Scientist: The target is an antitoxin VbhA domain-containing protein from Nocardia: MTEPLPISEEFPDLFDGVPEQEQEAVVQVLASHRLDGMTLTREIVAEAIGYATGELSEAEYDQRVADRAATERG

The starting minibinder is: PSAPEIAIHLVAGILREDIEEYLAREDKKEKERIVLSFRNYAPRWLEALRGMTDSPELIERLKRILERAREEFEYLESLN

Co-folded model of the target and the binder:
């Protein structure tokens, strides 16, 4: 079974300058989800990184997740 | 927040989206795939968190999030 590329190699610009522990948190969560064929977009990765680095507050991240989930229903 | 706390919150957000995707799909096979995927990745998330922290509080927090999602998927499946 061929493993997919690491997310940090697929979206390297999004991980640029991100401390290693924050990178690992994002990668571990999203990589597990992606391995079973669930959708992973650049938007999802960017939002996760923004939260992990503090660019997005918790409330801002939650709002973006809610907005995206609403779009999925539509 | 610390790296393990970040991971827990990301899991919660992803599960919210997975549940909404389940609700949005009309195809029973696609709905089943979503539930099966959750069953596969949930234990990997727990294992990843155990690699990040020894905190029983954070481990239990993730377990509760995963259990709530499992209960929600079981409820949704019972409606089909």
């Amino acid at each position: 079974m061929t493993e997919p590329l690491p997310i940090s190699e697929e979206f390297p610009d999004l991980f640029d300058g991100v401390p290693e522990q924050e990178q690992e948190a994002v990668v571990q969560v999203l990589a597990s989800h992606r391995l079973d064929g669930m959708t992973l977009t650049r938007e999802i990765v960017a939002e996760a990184i923004g939260y992990a680095t503090g660019e997005l507050s918790e409330a801002e991240y939650d709002q973006r997740v809610a907005d995206r989930a609403a779009t999925e229903r539509g | 927040p610390s790296a393990p706390e970040i991971a827990i919150h990301l899991v919660a957000g992803i599960l919210r989206e997975d549940i909404e995707e389940y609700l949005a799909r009309e195809d029973k096979k696609e709905k089943e795939r979503i539930v099966l995927s959750f069953r596969n990745y949930a234990p990997r998330w727990l294992e990843a968190l155990r690699g990040m922290t020894d905190s029983p509080e954070l481990i239990e927090r993730l377990k509760r999030i995963l259990e709530r999602a499992r209960e929600e998927f079981e409820y949704l499946e019972s409606l089909n």

All structures and binding effects here are computed rather than measured.

Does the binder change H9F weaken the interaction?

Colleague: Yes, it is predicted to. Binder H9 lies against target Y51, E58 and Y61 and hydrogen-bonds to D62. Phenylalanine keeps those neighbours but cannot make that bond, which may explain the loss. H9 stays.

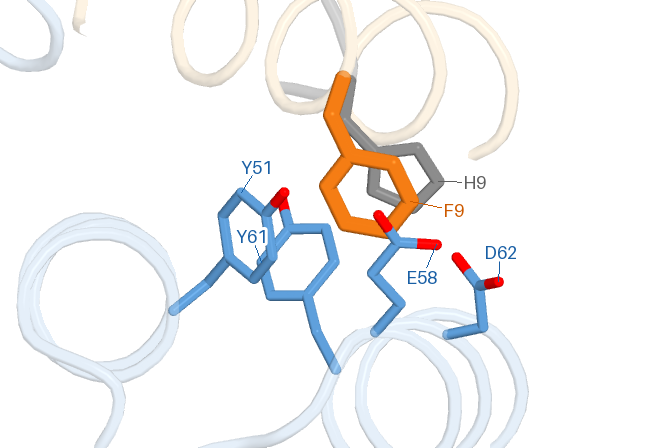
H9F beside target Y51, E58, Y61 and D62, with the old side chain gray, the new one orange and target residues blue. Here and below, any dashes link polar atoms that lie close in one sampled model; the description keeps to bonds found in a majority of the models.

Scientist: Does R16L hurt binding?

Colleague: No, predicted binding is essentially unchanged. On the binder's first helix, R16 only grazes target D62 and V65. Leucine settles against V65 to no evident benefit, so the starting design remains the running best.

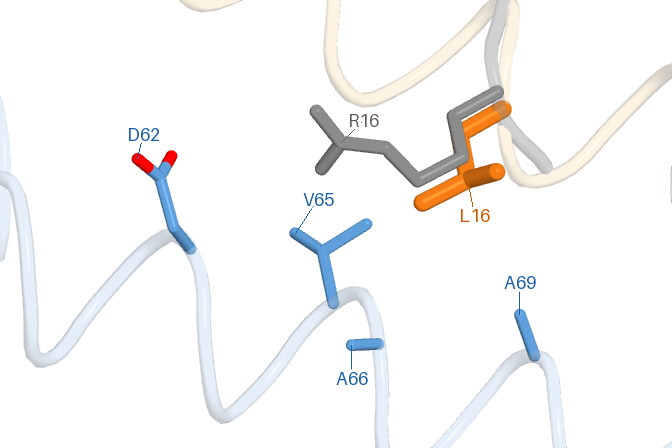
R16L near target D62, V65, A66 and A69.

Scientist: Is I6K with E20H positive, negative or null for affinity?

Colleague: Negative, the predictions say, so neither is kept. Binder I6 touches target A25, Y51 and A52; lysine gives up A25 but gains a salt bridge to E22 and a hydrogen bond to A52's backbone. Binder H20 loses the salt bridge E20 makes with target R73. Either change could be responsible.

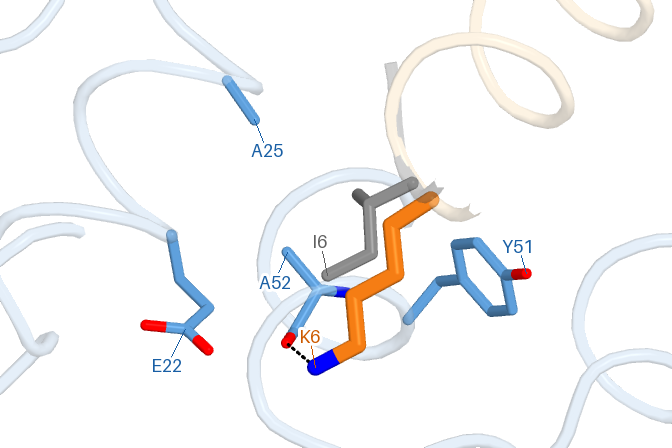
I6K near target E22, A25, Y51 and A52.

Scientist: What is the expected outcome of L10K with E20D?

Colleague: Probably greatly diminished binding, and both are dropped. No reliable bound arrangement emerges. Binder L10 nestles among target V26, V29, A48, Y51 and Y61, where burying a charge should be costly, though shortening binder E20 could also strain its bridge to target R73.

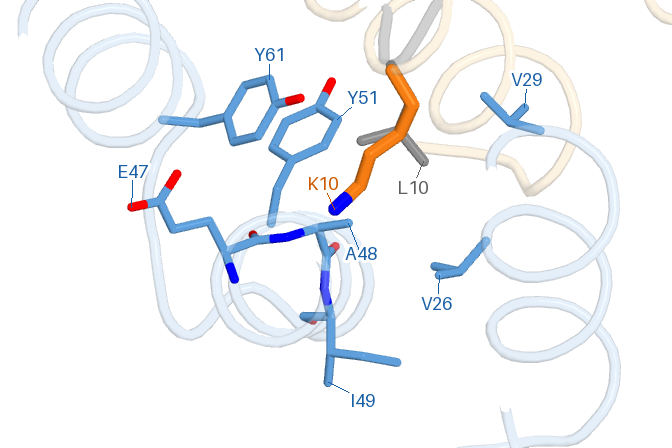
L10K laid onto the earlier design's pose, among target V26, V29, A48, Y51 and Y61.

Scientist: Does E17I reduce how well the binder holds on?

Colleague: No, the modelled hold is about the same. Isoleucine keeps the contact with target V65, losing both a salt bridge to R68 and a close approach to the like-charged E72. Those effects may cancel. Binder E17 stays.

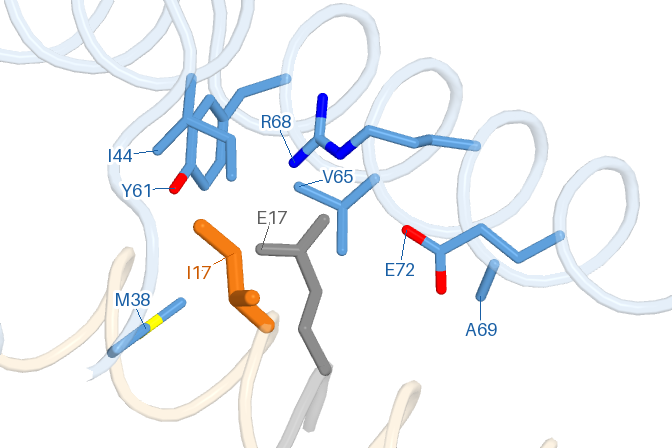
E17I near target V65, R68 and E72.

Scientist: Does L10F with Y41R weaken the interaction?

Colleague: Yes, severely in the prediction, which finds no convincing placement for the binder. Phenylalanine may crowd the pocket that holds binder L10, while arginine replaces a ring on the second helix that rests against target S32 and H33. Their effects cannot be separated, and neither is kept.

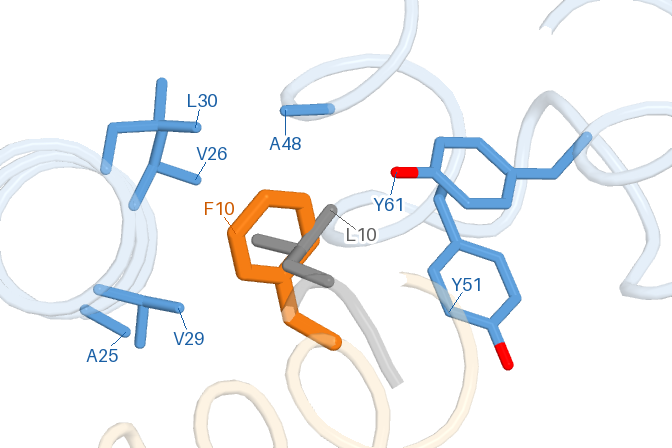
L10F among target V26, V29, A48, Y51 and Y61.

Scientist: Does I14L hurt binding?

Colleague: No, it is predicted to help, and this variant becomes the running best. Both side chains meet target L30 and H33, but leucine branches farther from the backbone and may fit more comfortably. The binder's second helix also gains: N40 hydrogen-bonds to target D36, Y41 reaches target M38, and R44 meets target L35.

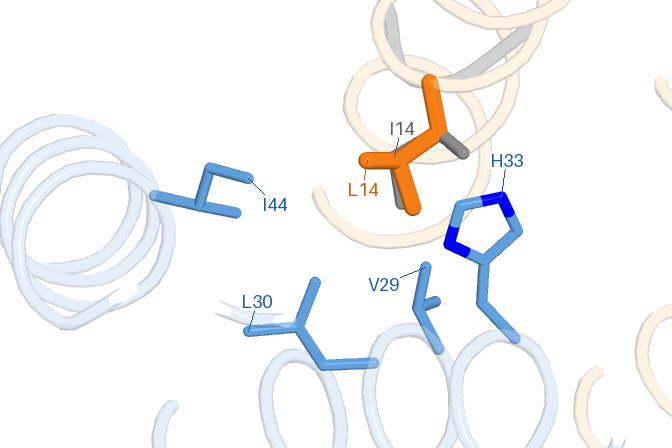
I14L beside target V29, L30, H33 and I44.

Scientist: How would you rate Y41N for affinity?

Colleague: Most likely negative, going by the prediction. Binder Y41 now spans target H33 and M38, whereas asparagine touches S32 instead, and binder R44 loses its hydrogen bond to that serine's backbone. The smaller side chain seems unable to cover the patch, so Y41 stays.

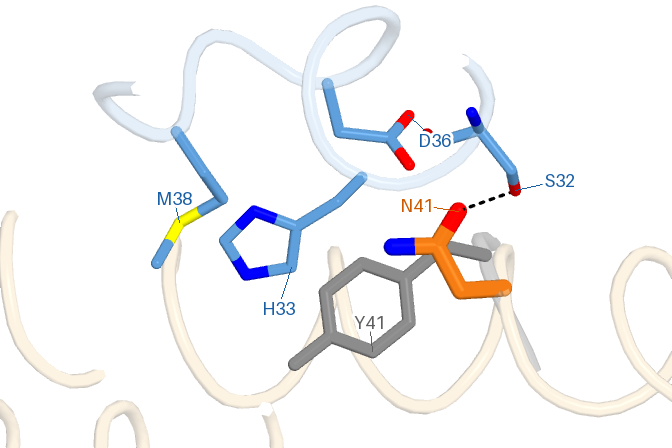
Y41N near target S32, H33, D36 and M38.

Scientist: What should we expect from W45F?

Colleague: Probably unchanged binding. Binder W45 rests on target V29 and H33 and hydrogen-bonds to V29's backbone. Phenylalanine loses the bond but keeps both neighbours and adds S32, suggesting that an aromatic ring is enough. The running best retains W45.

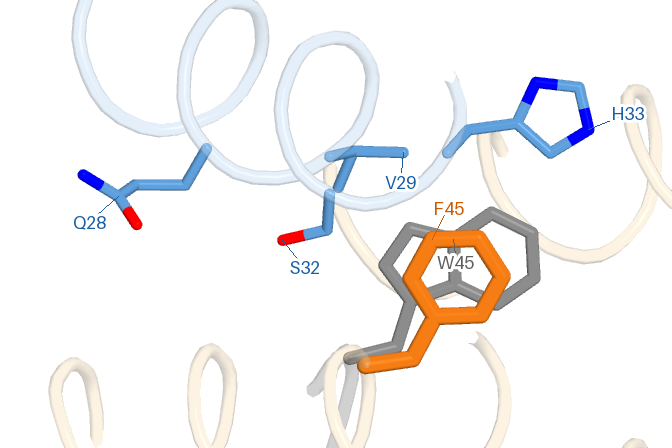
W45F beside target Q28, V29, S32 and H33.

Scientist: Does V11I with L23K loosen the binder's hold?

Colleague: No, the predicted hold becomes firmer, and both changes join the running best. Binder I11 touches target V29 as valine does, perhaps filling the space better with its extra carbon. Binder position 23 has no lasting target contact either way, but lysine might suit the binder's own surface, so neither change gets sole credit.

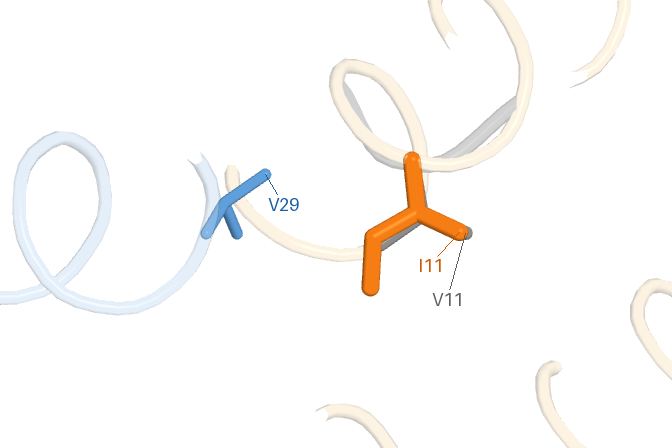
V11I beside target V29.

Scientist: Does E21I with Y41S weaken the interaction?

Colleague: Yes, the computed interaction is weaker, and both are discarded. Binder E21 only brushes target M38, and isoleucine finds no steady partner. Binder S41 hydrogen-bonds to the backbone of target S32 but abandons H33 and M38. The resemblance to Y41N points to the missing ring, though E21I may contribute.

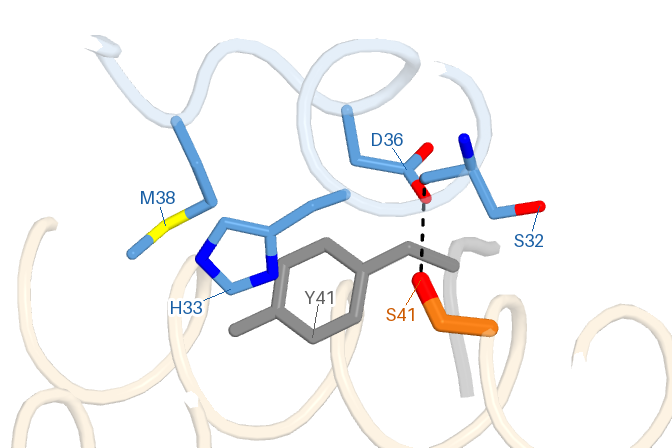
Y41S near target S32, H33, D36 and M38.

Scientist: Does L10W with R25S hurt binding?

Colleague: Yes, predicted binding suffers badly, with no dependable complex, so neither is kept. Binder R25 sits in a loop without a regular target contact. The likelier cause is tryptophan overfilling the space binder L10 occupies between target V26, A48 and Y61.

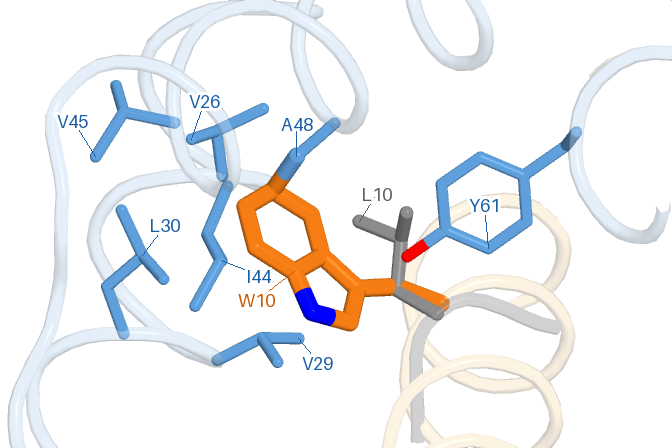
L10W among target V26, V29, L30, A48 and Y61.

Scientist: Is A7M with Y41R positive, negative or null?

Colleague: Strongly negative in the prediction, and both are dropped. Binder M7 presses against target V29, which alanine scarcely reaches, and binder R41 trades target H33 and M38 for S32 and D36. Binder A3 and I6 also lose contacts. Bulk at position 7 may dislodge that end of the helix, compounding the loss of the ring.

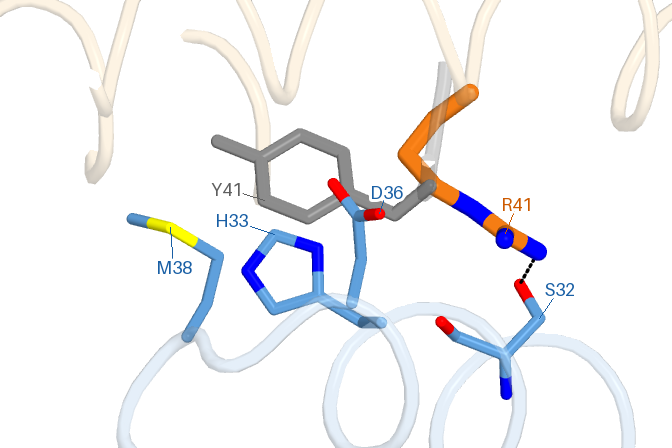
Y41R near target S32, H33, D36 and M38.

Scientist: What is the expected outcome of S37A?

Colleague: Probably improved binding, making this the running best. Binder S37 touches target M38 and hydrogen-bonds to the backbone of D36. Alanine gives up the bond and sits against both residues. Its methyl group may suit that spot, and alanine's preference for helices may steady the binder's second helix.

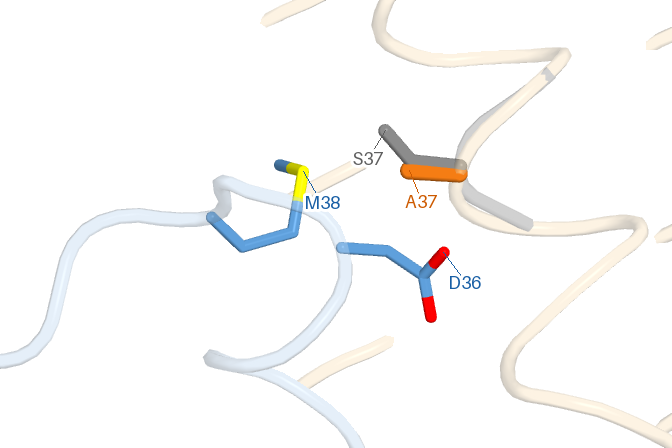
S37A beside target D36 and M38.

Scientist: Does I6F reduce the binder's hold?

Colleague: Yes, the modelled hold drops sharply, so I6 stays. Phenylalanine keeps target Y51 and A52 and adds A25, V26 and A48, but binder L10 loses target V26 and Y51. The ring may be intruding on leucine's pocket: touching more residues need not mean fitting better.

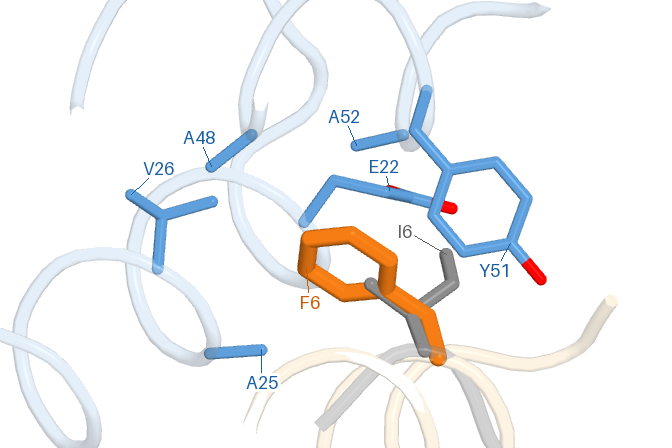
I6F among target A25, V26, A48, Y51 and A52.

Scientist: Does E20D with R44H weaken the interaction?

Colleague: Yes, a large weakening is predicted, and neither is kept. The shorter binder D20 loses the salt bridge to target R73. Binder R44 pairs with target D36, leans on L35 and hydrogen-bonds to the backbone of S32, whereas histidine merely skims S32 and D36. Lost reach and charge pairing are plausible causes, though each change's share is unknown.

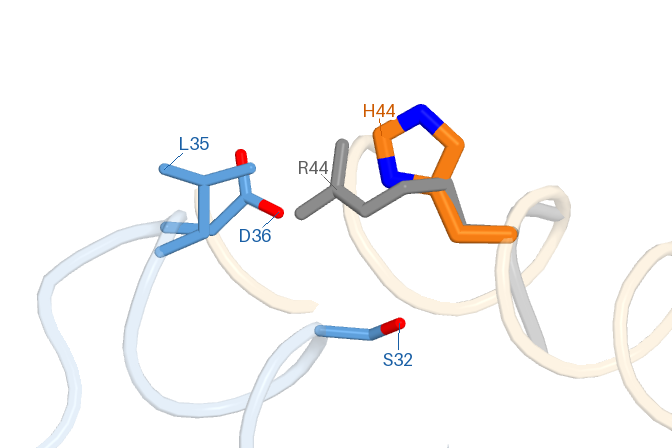
R44H near target S32, L35 and D36.

Scientist: Does A7V with I11A hurt binding?

Colleague: Yes, it is expected to hurt greatly, and both are rejected. Binder V7 meets target A25, while binder A11 no longer reaches target V29. The binder shifts, its A3 leaving target Q21 and its I6 leaving target Y51 and A52. Adding bulk at one helical turn and removing it at the next may tilt the helix.

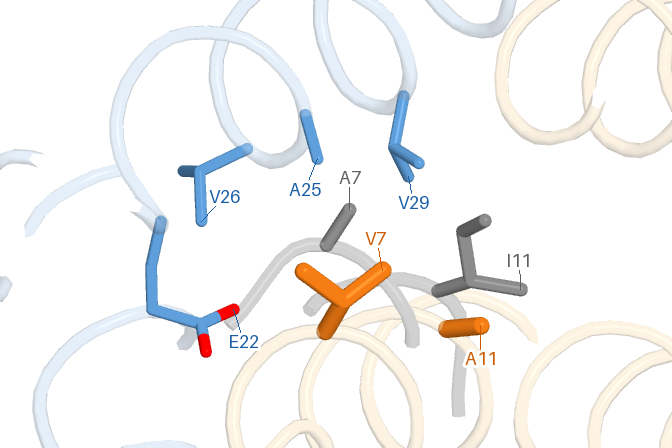
A7V and I11A near target E22, A25, V26 and V29, with the old binder laid onto the new pose.

Scientist: Which design is best overall?

Colleague: The one carrying V11I, I14L, L23K and S37A, which is predicted to bind far better than the start, with a confidently modelled interface: PSAPEIAIHLIAGLLREDIEEYKAREDKKEKERIVLAFRNYAPRWLEALRGMTDSPELIERLKRILERAREEFEYLESLN

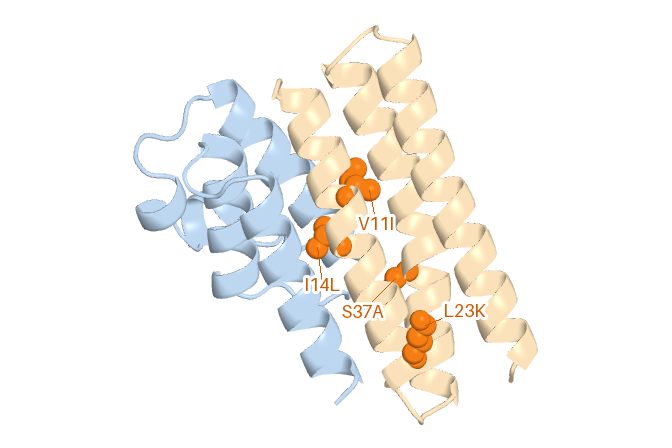
The final complex, with the target pale blue, the binder pale orange and side chains that differ from the start as orange spheres.

Scientist: What does this target want from a binder?

Colleague: Along the binder's first helix, the predictions favor closely fitted aliphatic side chains: I6 against target Y51 and A52, L10 in the pocket around target V26, A48 and Y61, I11 on target V29, and L14 on target L30 and H33. Large rings at 6 or 10, lysine at either, and extra bulk at 7 look best avoided, though only I6F is seen in isolation.

On the second helix, they favor alanine at 37, tyrosine at 41 over target H33 and M38 rather than a small polar or charged residue, and either tryptophan or phenylalanine at 45. Binder positions 16 and 17 each tolerate a hydrophobic replacement. Around the core, the predictions favor keeping H9 bonded to target D62 and, on the evidence of paired changes, long charged side chains at 20 and 44: glutamate for target R73 and arginine for target D36.